# A helical minibinder against a Bacillales carrier domain

Our target is a carrier domain-containing protein from Bacillales, possibly just one domain of it. The site is mostly helical, with exposed hydrophobic side chains and a charged rim. Structures and effects on binding all come from a computer model, not from measurement.

The target sequence: MTFKDFTKVMFDLLDLEEVEITETSSLRDDLNIDSLQMVNLTTSLAEHYKIPFRVFIENGNKIDIVGELYTIVTEESL

The starting binder, our first running best: SLSPGARRFLELAREAAEELDPEDAEEMLERIEAVENADDDDIEEAFADLRRVFFRAIRKVLERRRRARKRR

Backbone model:
């Protein structure tokens, strides 16, 4: 799964139009995502990729930066 | 004790609770506290309960926001 493939899913789950982002982009600062949407995104990603929700909770300090979120998903969805 | 990651996640969940309907906010805060107080034997059930509240309560608010955007 490529970074672009992941970000397409991410924008769909956020109900946002795709914009140009990189692995260092911040959900909060660059995409104006609030805490409600961030928590929802983690539950939606867990559901979509069939990843145990606990993984996102335990990595809660890594869910704001898109590249770190991508790493969680790629490491856990194998 | 909770990992730094889990502590950060619960901070986000508490912030999210501020946007919920009052009854849902109360339940979410109870589930967050249950996670904070759980020992190793209880922690998995506490996370599952918290996840259940997330699905119900947060998605209700986001759907309301989506409907509000459509009215424009």
């Amino acid at each position: 799964m490529t970074f672009k493939d992941f970000t397409k899913v991410m924008f769909d789950l956020l109900d946002l139009e795709e914009v140009e982002i990189t692995e260092t982009s911040s959900l909060r600062d660059d995409l104006n995502i609030d805490s409600l949407q961030m928590v929802n995104l983690t539950t939606s990603l867990a559901e979509h990729y069939k990843i145990p929700f606990r993984v996102f909770i335990e990595n809660g300090n890594k869910i704001d930066i898109v590249g770190e979120l991508y790493t969680i998903v790629t490491e856990e969805s194998l | 004790s909770l990992s730094p990651g889990a502590r950060r996640f619960l901070e986000l969940a508490r912030e999210a609770a501020e946007e919920l309907d009052p009854e849902d906010a109360e339940e979410m805060l109870e589930r967050i506290e249950a996670v904070e107080n759980a020992d190793d034997d209880d922690i998995e059930e506490a996370f599952a309960d918290l996840r259940r509240v997330f699905f119900r309560a947060i998605r209700k608010v986001l759907e309301r926001r989506r409907r509000a955007r459509k009215r424009r």

The binder meets this site with helices 1 and 3. Throughout, swaps are in the binder, and the residues they touch are the target's.

## The two contact helices

We begin with A16N/E44D/F54V. A16 rests on S35 and L36, E44 pairs with R54, and F54 covers V39, T43 and F53. Binding-wise, this mutant is predicted to be impaired. N16 adds a hydrogen bond to the L36 backbone and D44 keeps the salt bridge, but V54 only grazes V39. The binder's F9 also slips off G60 and I63, which may be part of the cost.

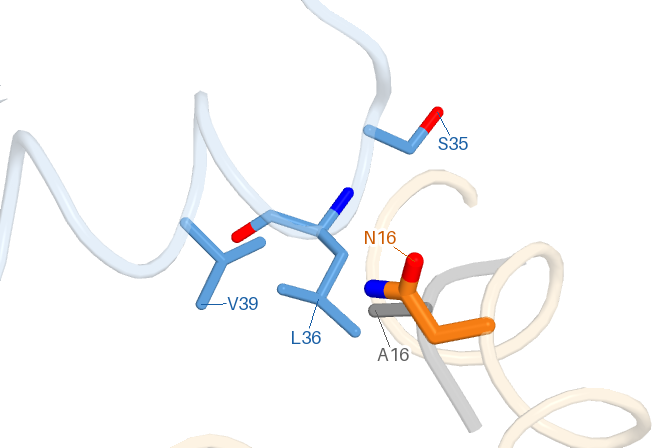
A16N beside S35, L36 and V39, with the old side chain gray, the new one orange and target residues blue. Here and below, any dashes link polar atoms that lie close in one sampled model; the discussion ignores those that don't recur across predictions.

Now take F9Y/E15Q/R69Q. F9 sits among T42, F53, I57, G60 and I63, E15 hydrogen-bonds to S35, and R69 pairs with D15. When these swaps are applied, predicted binding persists about unchanged, so we keep the starting design. Y9 holds the same pocket and bonds to T42, Q15 still reaches S35, and Q69 loses the salt bridge. The pocket seems to accept either ring.

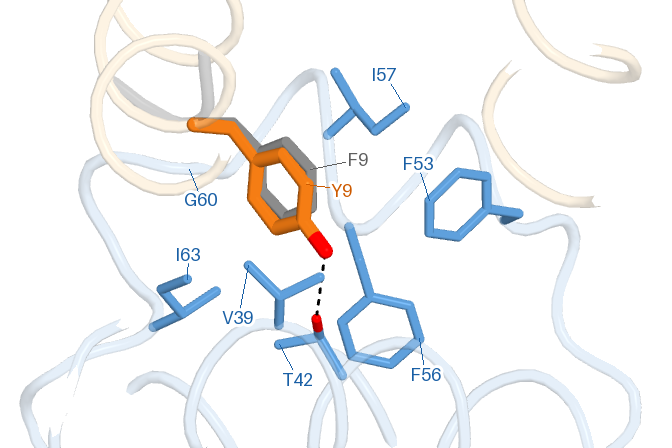
F9Y among T42, F53, I57 and I63.

Let's talk about G5P/R51H/F54A. G5 makes a backbone hydrogen bond with G60, R51 leans on F53, and F54 spans V39, T43 and F53. The combination helps predicted binding greatly and becomes the running best. P5 packs against N59 and N61. H51 keeps F53 and hydrogen-bonds to E47 and the T43 backbone. A54 hardly touches anything, but the binder's A16 and L50 now reach V39 and F53. Perhaps less bulk lets the helices settle closer, though no swap can claim the credit alone.

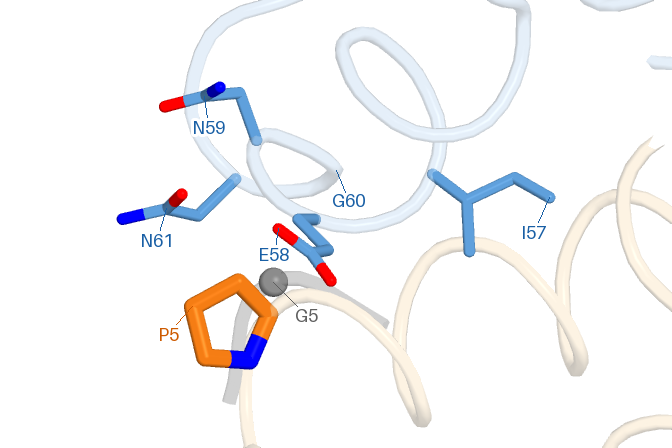
G5P beside N59, G60 and N61.

## Around the I57 pocket

In A6K/R8L/F9H/E19R, the outgoing residues touch I57, N61, the pocket around I57, and L36, respectively. On the matter of this mutant, modelled binding suffers. Those contacts survive, and H9 and R19 add hydrogen bonds to T42 and S35, while the binder's E15 loses R28 and S35. Histidine may be too polar for so greasy a pocket.

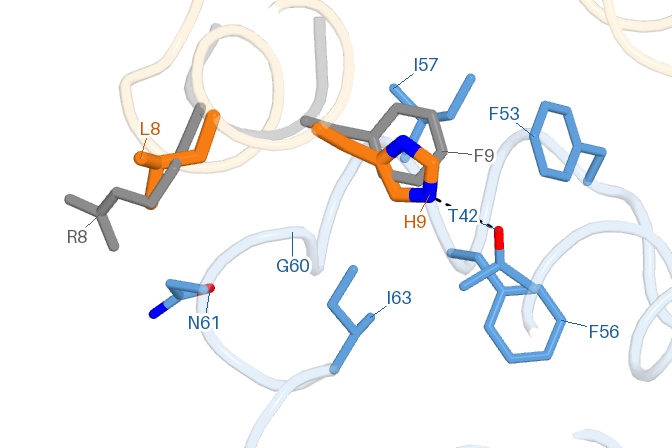
F9H and R8L near T42, F53, I57 and N61.

With A6G/R8S/A13P/R65Y, we replace A6 on I57, R8 on N61, A13 at the edge of V39, and R65, the partner of D34. The modelled complex is likely far looser than with the running best. G6 and S8 make no lasting contact, P13 meets I57, and Y65 trades the salt bridge for packing on L36. Glycine and an internal proline probably unsettle helix 1, whose P5 also comes away from the target.

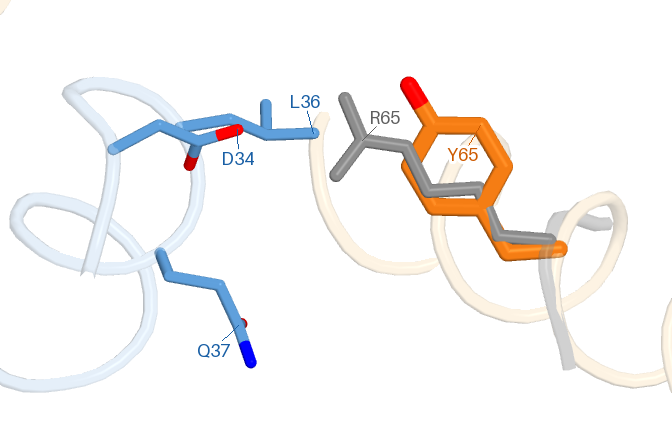
R65Y near D34, L36 and Q37.

A6S/F9I/I58L changes A6 on I57, the ring in the pocket, and I58 on L36, V39 and N40. If the binder undergoes these swaps, its complex is expected to form far less readily. S6 and L58 keep their partners, while I9 gains F56 but loses F53 and G60. A branched side chain apparently cannot fill the space as a flat ring does.

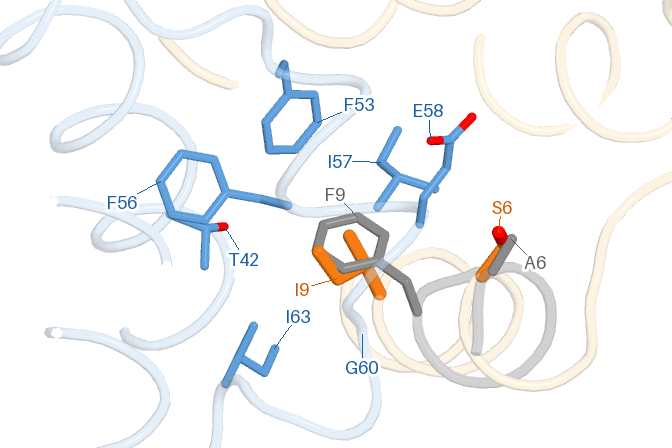
F9I and A6S near F53, F56, I57 and G60.

## Along L36 and V39

Next comes A13V/L20D/R66A. A13 and L20 just brush V39 and L36, and R66 pairs with D15. Predicted binding is severely impaired. V13 still only brushes V39, while D20 and A66 lose touch. The binder's E19 leaves L36 and lies near D34, so acidic repulsion may contribute, but the contacts hardly explain a drop this large.

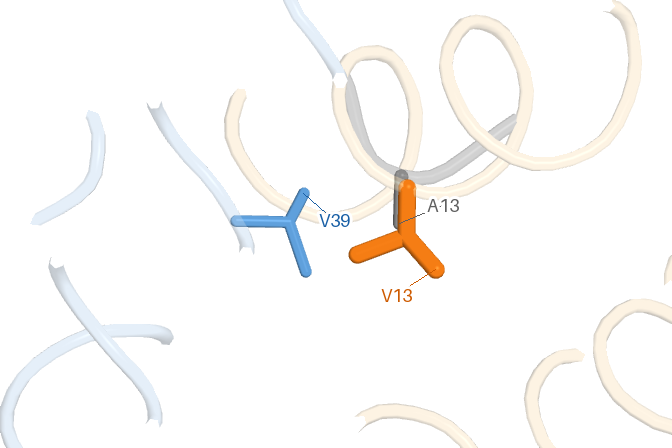
A13V beside V39.

Consider P5L/L12Y/A13Y/A16W. P5 touches N59 and N61, and the other three line the stretch from S35 to V39. With these swaps, modelled binding weakens sharply. Y13 reaches V39, T42, F53 and I57, and W16 covers S35, L36 and V39. Yet L5 loses N59, and Y12 loses M38 and V39. Three big rings probably overcrowd this close-fitting face.

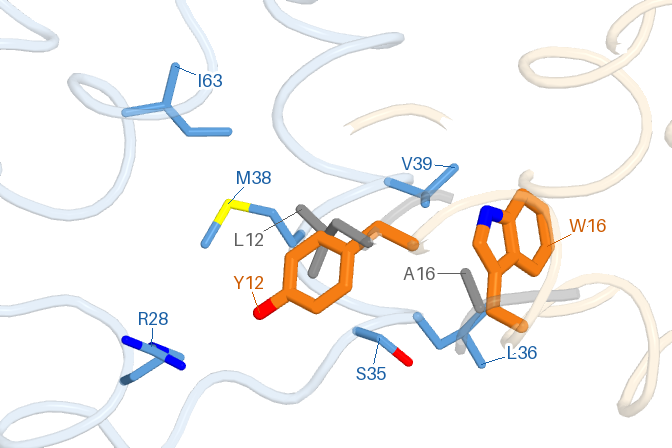
L12Y and A16W near S35, L36, M38 and V39.

Let's turn to P5R/A16T/F55H/R69N. P5 rests on N59 and N61, A16 on L36 and V39, and F55 on T43 and E47, while R69 pairs with D15. The set hurts predicted binding. H55 hydrogen-bonds to both its neighbors and T16 adds S35, but R5 loses N59 and N69 loses the salt bridge. The binder's E19 again leaves L36 and lies near D34, a possible penalty.

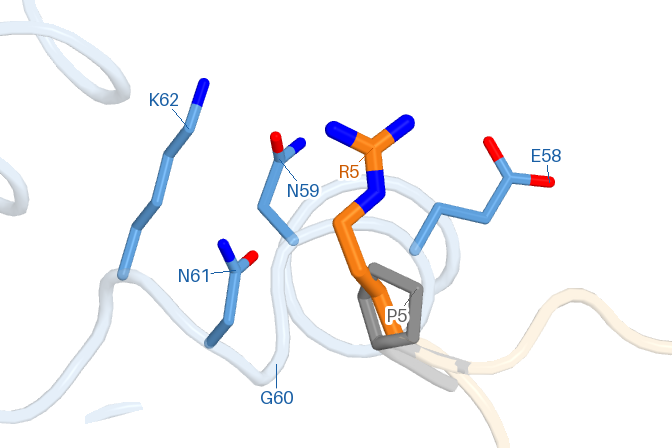
P5R beside N59, G60 and N61.

F9P/L20Y/A54P/R69Y replaces the pocket ring, the light contacts of L20 with L36 and of A54 with V39 and T43, and the partner of D15. Here computed binding suffers badly. The model finds no reliable placement for the binder, so we cannot read contacts. Proline lacks the backbone NH a helix needs, and putting one inside each contact helix plausibly disrupts both.

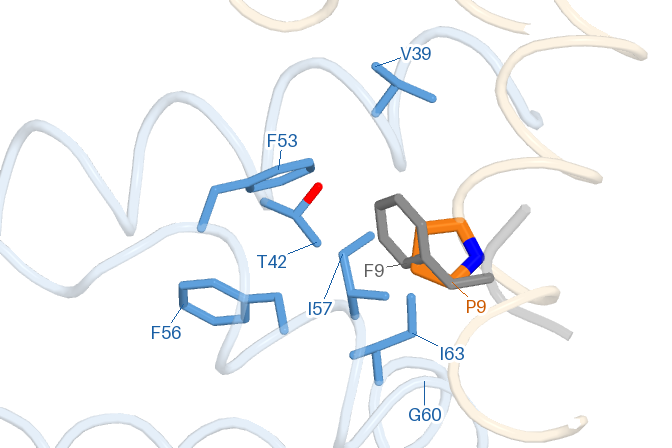
F9P with pocket residues T42, F53, I57 and I63.

In P5G/R8G/H51R/I58V, P5 and R8 start out on N61, H51 on T43, E47 and F53, and I58 on L36, V39 and N40. The predicted complex is likely looser than with the running best. G5 regains its backbone bond to G60, G8 skims G60, R51 pairs with E47 but leaves T43, and V58 keeps its partners. The binder's F9 loses G60 and I63, perhaps because two glycines make the helix too flexible.

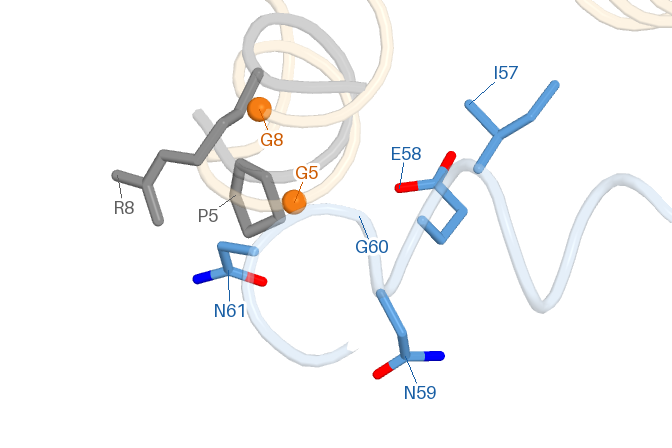
P5G and R8G near N59, G60 and N61.

Then we have A13E/A16G/R59K. A13 brushes V39, A16 packs against L36 and V39, and R59 lightly meets N40 and S44. This complex is expected to form much less readily. K59 hydrogen-bonds to N40 and S44, but E13 presses against V39 and G16 retains only faint contact with S35 and L36. A charge beside a hydrophobic patch and a missing methyl group are both plausible costs.

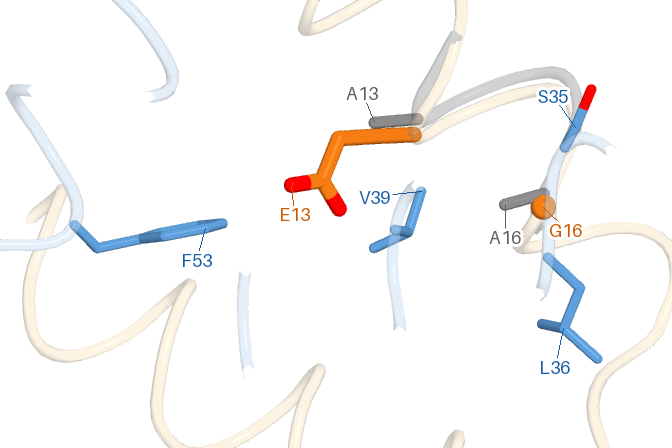
A16G and A13E near S35, L36 and V39.

## The T43 and E47 edge, and back across the site

A13Q/F55D/R65L alters A13 beside V39, F55 on T43 and E47, and R65 opposite D34. The mutant's modelled binding is heavily impaired. Q13 packs against V39, D55 keeps only a trace of contact with T43, and L65 loses the salt bridge. E47 probably repels the aspartate, and position 13 may again be crowded.

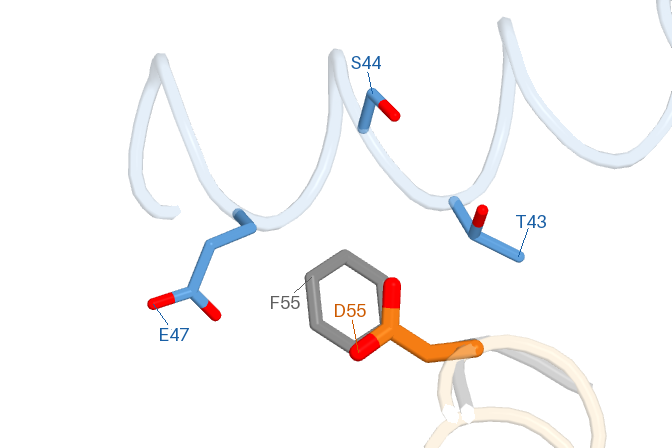
F55D near T43, S44 and E47.

Now look at P5G/H51F/F55R/I58V. P5 touches N59 and N61, H51 and F55 share T43 and E47, and I58 covers L36, V39 and N40. Predicted binding stays about level, and the running best stands. G5 bonds to G60, V58 keeps its partners, F51 packs against T43 and F53, and R55 forms a salt bridge with E47. That charge pair may offset the lost histidine hydrogen bonds.

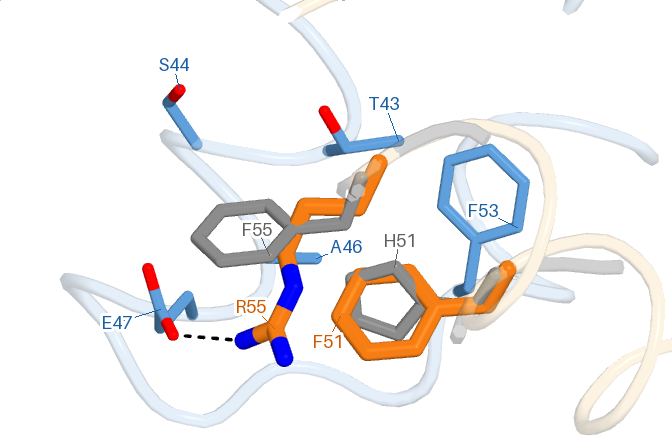
H51F and F55R near T43, E47 and F53.

Let's talk about R8M/E15D/L20M/F55Q. R8 touches N61, E15 binds R28 and S35, L20 brushes L36, and F55 lies on T43 and E47. These swaps help predicted binding, and we carry them forward as the running best. M8 and M20 keep the old contacts, while the binder's D15 only skims S35 and its R66 loses a salt bridge. Q55 stays on T43 and hydrogen-bonds to E47. A polar donor probably suits that acidic edge, though the swap is never tested alone.

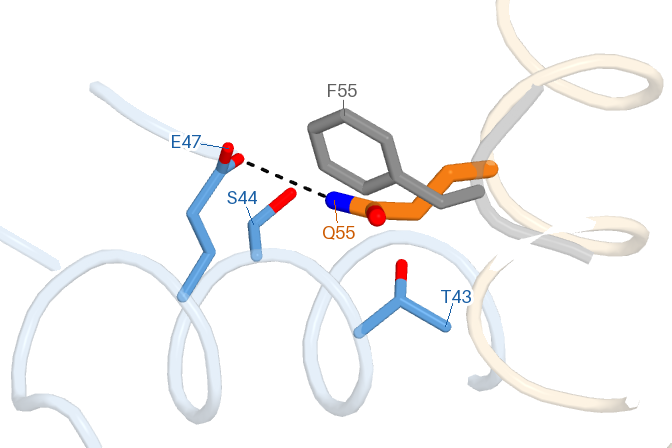
F55Q near T43, S44 and E47.

Take F9V/L12A/E44R/H51S. F9 fills the pocket, L12 covers S35, M38 and V39, E44 pairs with R54, and H51 holds T43 and F53. On this combination, modelled binding suffers greatly. V9 retains only I57 and G60, A12 scarcely reaches the target, S51 loses T43, and R44 faces the like-charged R54. Lost packing and repulsion probably add up.

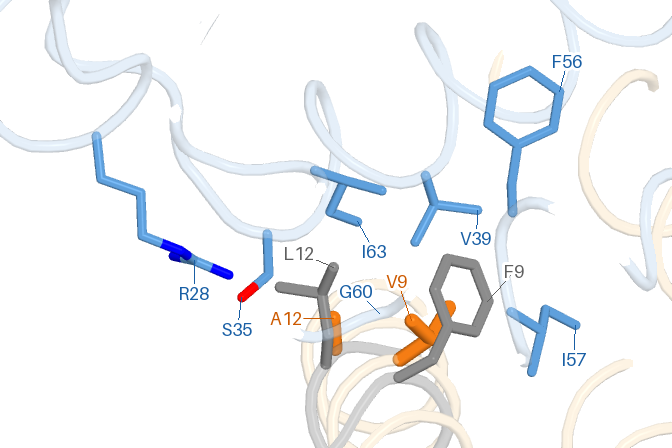
F9V and L12A near S35, V39, I57 and G60.

## What this target wants

The best design overall combines G5P/R51H/F54A with R8M/E15D/L20M/F55Q. Its predicted binding is far better than the start's, and the model is confident of its interface.

Its sequence: SLSPPARMFLELARDAAEEMDPEDAEEMLERIEAVENADDDDIEEAFADLHRVAQRAIRKVLERRRRARKRR

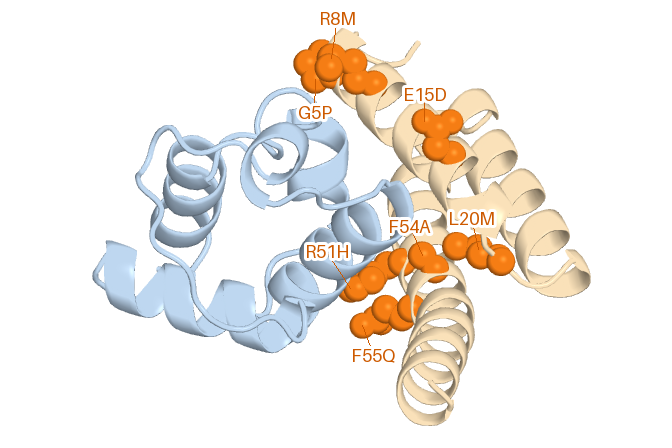
The final complex, with the target pale blue, the binder pale orange, and side chains that differ from the start as orange spheres.

Since swaps always came in groups, the lessons are inferences. The predictions favor phenylalanine, or possibly tyrosine, at binder position 9, in the pocket around the target's F53, I57 and I63. They favor leucine at 12 and alanines at 13 and 16 along the V39 face, with the binder's I58, V61 and L62 covering the target's L36. Proline fits at 5, near the start of helix 1, and histidine at 51 goes well with a small residue at 54.

At the rim, the predictions favor an acid at 44 facing the target's R54, glutamine at 55 facing its E47, and arginines at 65 and 69 facing its D34 and D15. They disfavor prolines or glycines deeper within the contact helices, smaller or more polar residues at 9, extra bulk at 13 and 16, and like charges across the interface.